# A nanobody interface with outer membrane protein A

The target is outer membrane protein A from Gammaproteobacteria, possibly a single domain of it. The site comprises a helix, a β-strand and an adjoining loop. Every structure and change in binding described here is a computational prediction, not a measurement.

Target sequence: MFGFDSVEPSQEFIDQLTEISSVLISYPQAQAKVVGHTDSTGSALYNQNISEHRAQAVVNKLIELGVTPTQLEWRGEGEFQPVADNNTAEGRAANRRVEITIPSFQFQE

Starting nanobody: EVQLVESGGGLVQPGGSLRLSCTTSTSISSLLIIGWYRQAPGKQRELVASIDKDGKPTYADSMKGRFTISRDNARNTVFLEMNNLTTEDTAVYYCNARLLLYEGLILVYWGQGTQVTVSS

Numbering is sequential along each chain, not by an antibody scheme. Edits always refer to the binder, and each mutant is compared with its parent, the best design so far.

Initially, binder G104, I106 and V108 in CDR3 form backbone hydrogen bonds with target strand residues V98 and I100. Binder L101, Y102 and L105 lie against the helix, and binder R98 forms a salt bridge with target E99.

## The CDR3 strand and its flanks

G104H+V108Q yields a much looser predicted binder. In the parent both positions bond to the target strand, and V108 also rests on target E99 and T101. The mutant has no reliable pose, so either edit could be responsible.

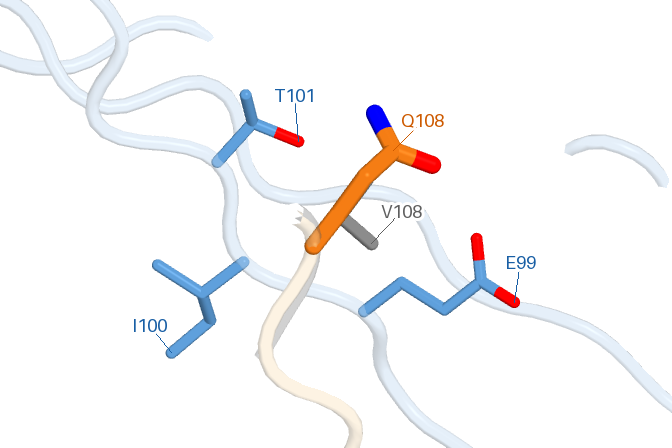
V108Q overlaid on the parent pose near target E99, I100 and T101, with the old side chain gray, the new orange and target residues blue. Only one of the repeated predictions is pictured each time, with dashes for its possible hydrogen bonds; a bond that most other predictions lack is treated as absent in the text.

The L107F+V108A mutant greatly reduces predicted binding. Phenylalanine extends position 107's reach from target I100 to I20 and I102, while alanine keeps the backbone bond but loses target E99. Added hydrophobic contact is evidently not enough.

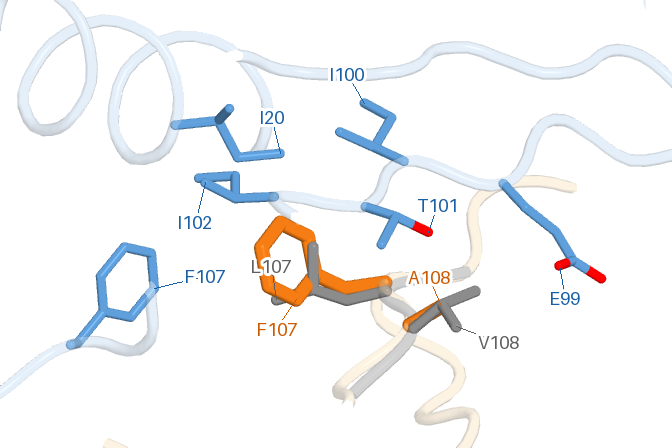
L107F+V108A beside target I20, E99, I100, T101 and I102.

L107G+V108G brings a large loss of predicted affinity, and no dependable pose. Glycines remove the side chains that covered target E99, I100 and T101, and probably make the strand too flexible.

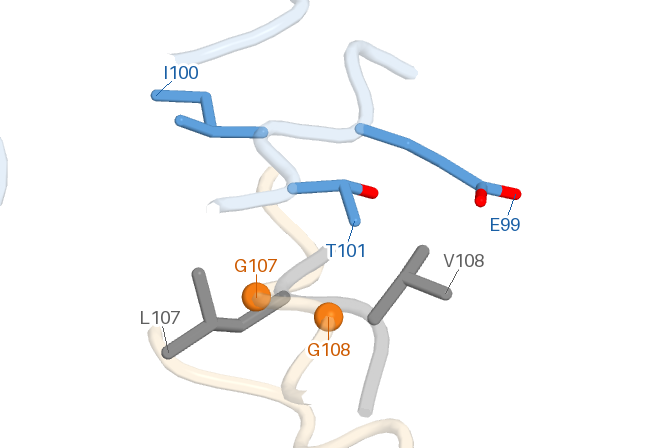
L107G+V108G beside target E99, I100 and T101.

L101E+Y109N is predicted to be strongly affinity-reducing. The parent's leucine meets target I20 and its tyrosine target Q106, but the mutant's placement is uncertain. A carboxylate plausibly suits the nonpolar I20 poorly.

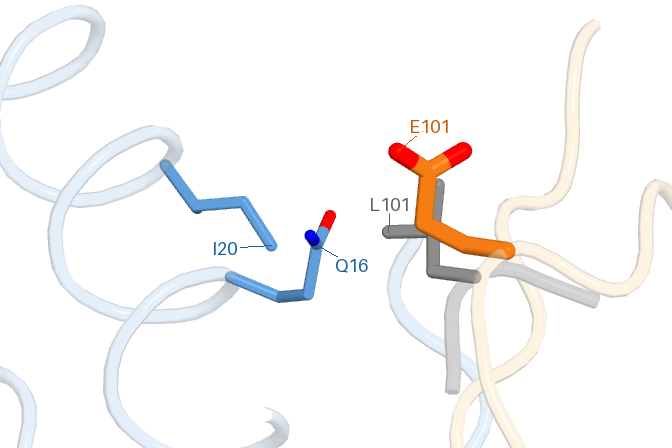
L101E beside target Q16 and I20.

L32Y+I106G gives a far weaker binder in the model. Position 32 in CDR1, previously without steady contact, only grazes target A94, and binder R98 gains target V83. Glycine 106 keeps its backbone bonds but no longer covers target R97 and E99, suggesting that strand pairing alone is insufficient.

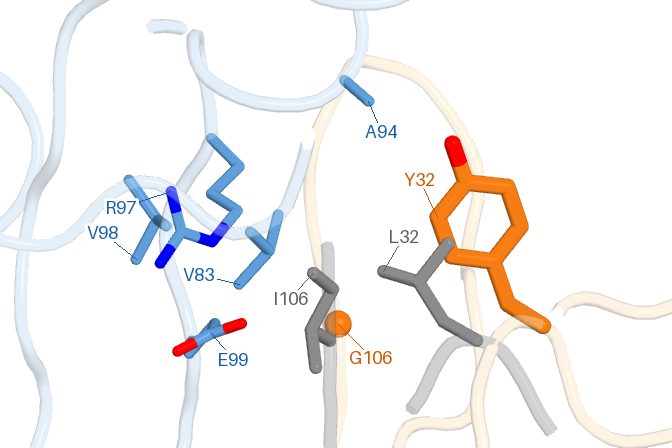
L32Y+I106G with target V83, A94, R97, V98 and E99.

I106K+L107V sharply lowers predicted binding and leaves the pose unresolved. The original residues contact target R97, E99 and I100. Lysine might be repelled by R97, and it favors a strand less than isoleucine does.

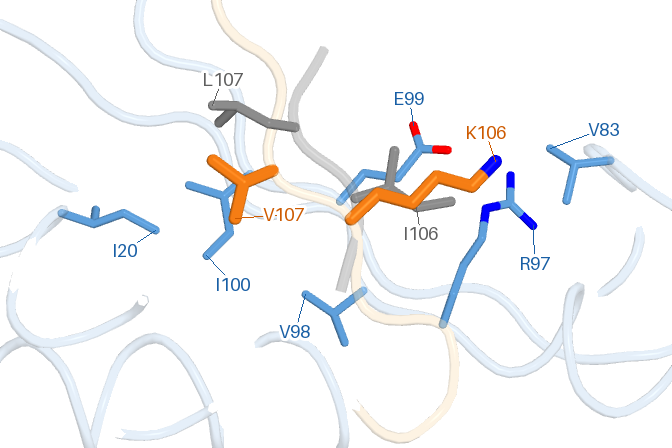
I106K+L107V with target I20, R97, E99 and I100.

With L107V+V108L, predicted affinity falls. Valine 107 trades target I100 for I20. Leucine 108 retains the old contacts and adds a backbone bond to target I102, as does binder W110, while binder Y109 and Q112 gain packing. These contacts do not explain the loss.

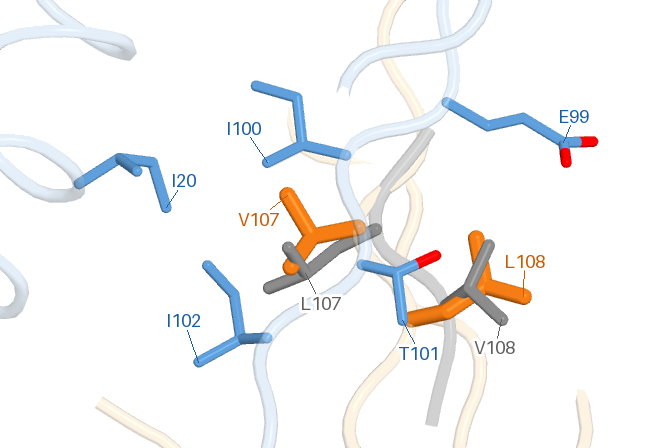
L107V+V108L beside target I20, E99, I100, T101 and I102.

Y102S+V108A is markedly affinity-reducing in the prediction. Tyrosine spans target E12, F13 and Q16, whereas serine reaches only E12. Alanine again loses target E99, and binder I106 loses target R97. Thinner packing on both helix and strand is a likely cause.

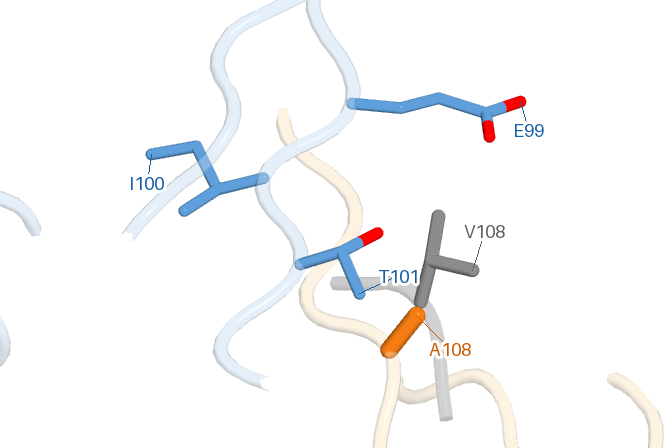
V108A beside target E99, I100 and T101.

## The CDR3 turn and CDR1

I33L+G104T yields a looser predicted binder. Position 33 loses its faint contact with target V83. Threonine keeps the backbone bond to target V98 and adds packing on target F4, R96 and R97. Despite this, the turn may prefer glycine's conformational freedom.

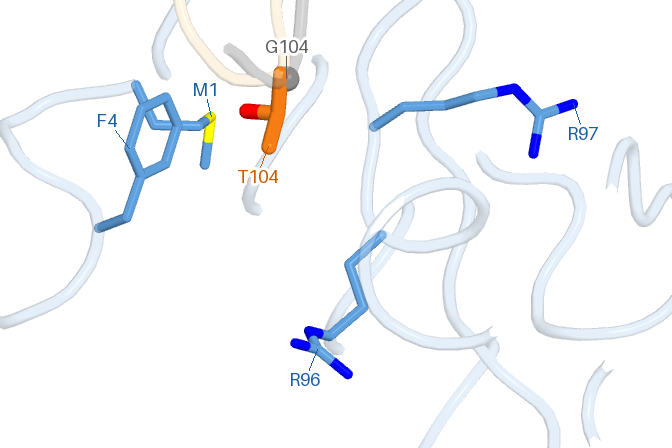
G104T among target M1, F4, R96 and R97.

R98V+G104N reduces predicted binding severely, with no convincing pose. Valine cannot form the salt bridge to target E99, and asparagine replaces the glycine bonded to target V98. Either change could matter.

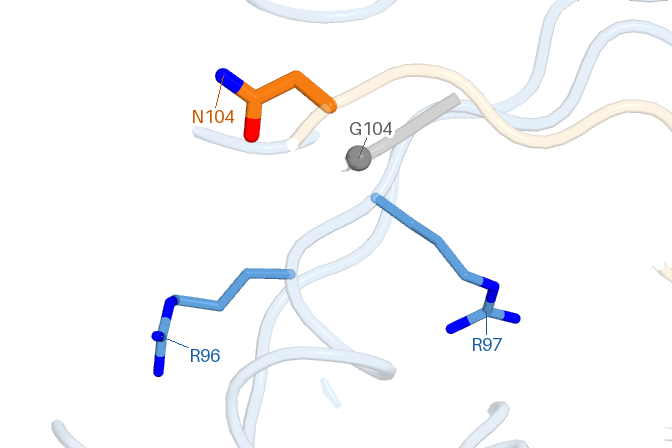
G104N beside target R96 and R97.

L32A+L105D causes a large predicted affinity loss, again without a trustworthy pose. L32 has no steady contact, but L105 sits among target F13, L17 and I100. Burying a charge in that hydrophobic pocket is the likelier problem.

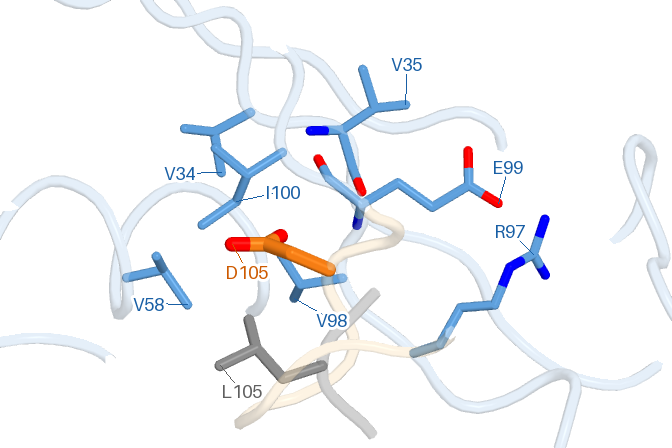
L105D overlaid on the parent pose near target V34, V58, V98 and I100.

I33N+L105Y is computed to be affinity-reducing. Asparagine loses the light touch on target V83, and the pose shifts. Tyrosine keeps target F13 but exchanges L17 and I100 for F2, P9, V58 and V98. Binder L101 gains target F13, and binder W110 bonds to target S104. The ring may not fit where leucine does.

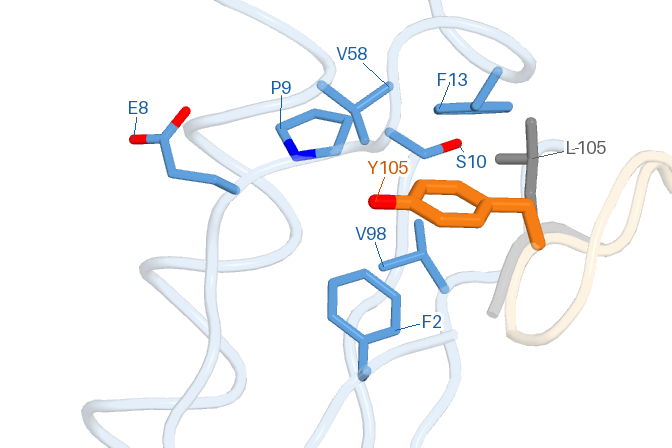
L105Y among target F2, P9, F13, V58 and V98.

## The target helix, loop and neighboring strand

L100A+Y102V yields a tighter predicted binder and becomes the parent. Position 100 makes no steady contact before or after. Valine still covers target E12, F13 and Q16, and its backbone now hydrogen-bonds to Q16. Binder E103 gains a hydrogen bond to target S10 and packing on F13, although binder L107 loses target I100. A compact nonpolar residue may seat the loop better while keeping the coverage that serine lacked.

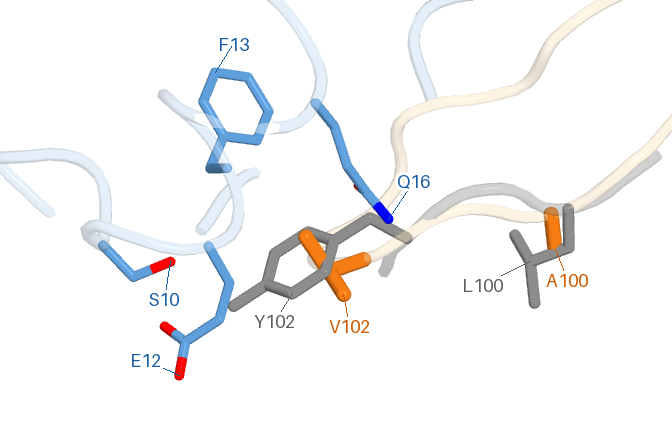
L100A+Y102V with target S10, E12, F13 and Q16.

D52M+I106V improves predicted binding further, and both edits are carried forward. In CDR2, aspartate had no steady partner, whereas methionine lies on target V83 and A84. Valine preserves isoleucine's strand bonds and its packing on target R97 and E99. The new hydrophobic contact is a plausible source of the gain, though neither edit is tested alone.

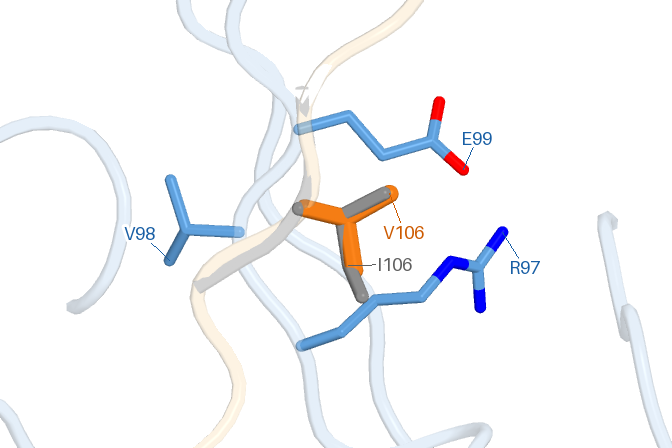
I106V beside target R97, V98 and E99.

I33P+G104D brings a loss of predicted affinity. I33 now rests against target V83, which proline only brushes. Aspartate keeps the bond to target V98 and meets R96, while binder L105 gains target V58. Weaker loop contact or the loss of glycine could outweigh these additions.

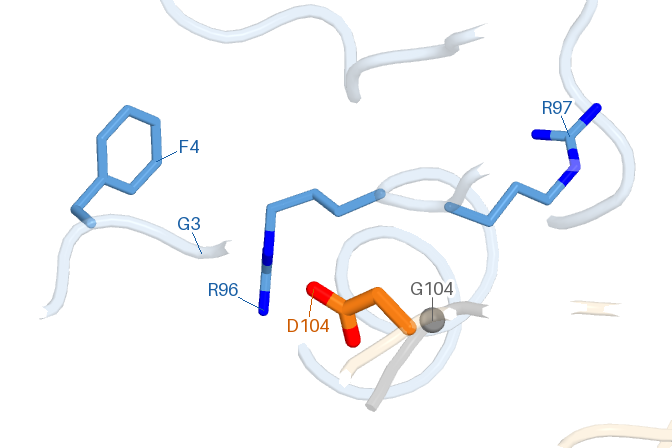
G104D among target G3, F4, R96 and R97.

R98K+L101I is predicted to be affinity-enhancing, and is kept. Like arginine, lysine forms a salt bridge with target E99 while lying near the like-charged R97. Isoleucine packs on target Q16, as leucine does in this parent. Hydrogen bonds from binder V102 to target Q16 and from binder E103 to target S10 disappear, so the contacts leave the gain unexplained.

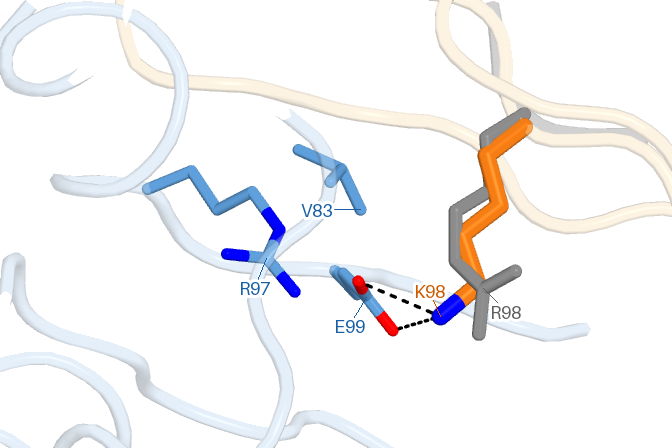
R98K beside target V83, R97 and E99.

## The interface as a whole

The best design is D52M+R98K+L100A+L101I+Y102V+I106V. It is predicted to bind far better than the starting nanobody, with a confidently modelled interface.

Final sequence: EVQLVESGGGLVQPGGSLRLSCTTSTSISSLLIIGWYRQAPGKQRELVASIMKDGKPTYADSMKGRFTISRDNARNTVFLEMNNLTTEDTAVYYCNAKLAIVEGLVLVYWGQGTQVTVSS

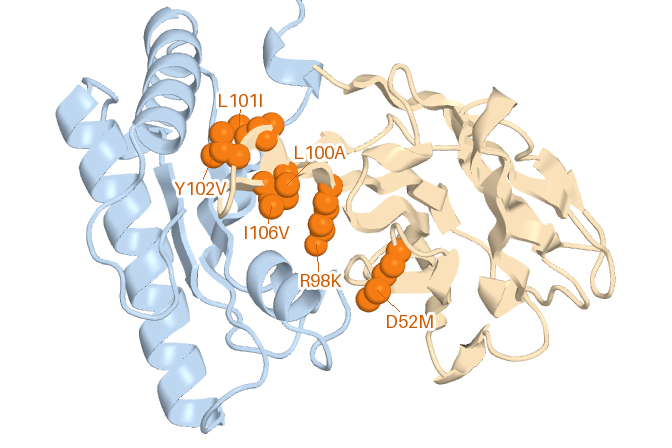
The final complex, with the target pale blue, the binder pale orange and side chains changed from the start as orange spheres.

Because edits come in pairs, preferences at single positions remain inferences. The predictions favor a CDR3 whose backbone pairs with target V98 and I100, with glycine at binder position 104, small β-branched residues at 106 and 108, and leucine retained at 107. Leucine 105 suits the pocket of target F13, L17 and I100, and compact nonpolar residues at binder 101 and 102 suit the helix surface. Target E99 appears to want a positive partner at binder 98, and the V83–A84 loop hydrophobic cover from binder L32, I33 and M52.

The predictions argue against replacing binder G104, stripping side chains from the paired strand, putting charge at binder 101, 105 or 106, or placing an aromatic ring at 105. Extra contacts alone are a poor guide, since several mutants gain them and are still predicted to bind less well.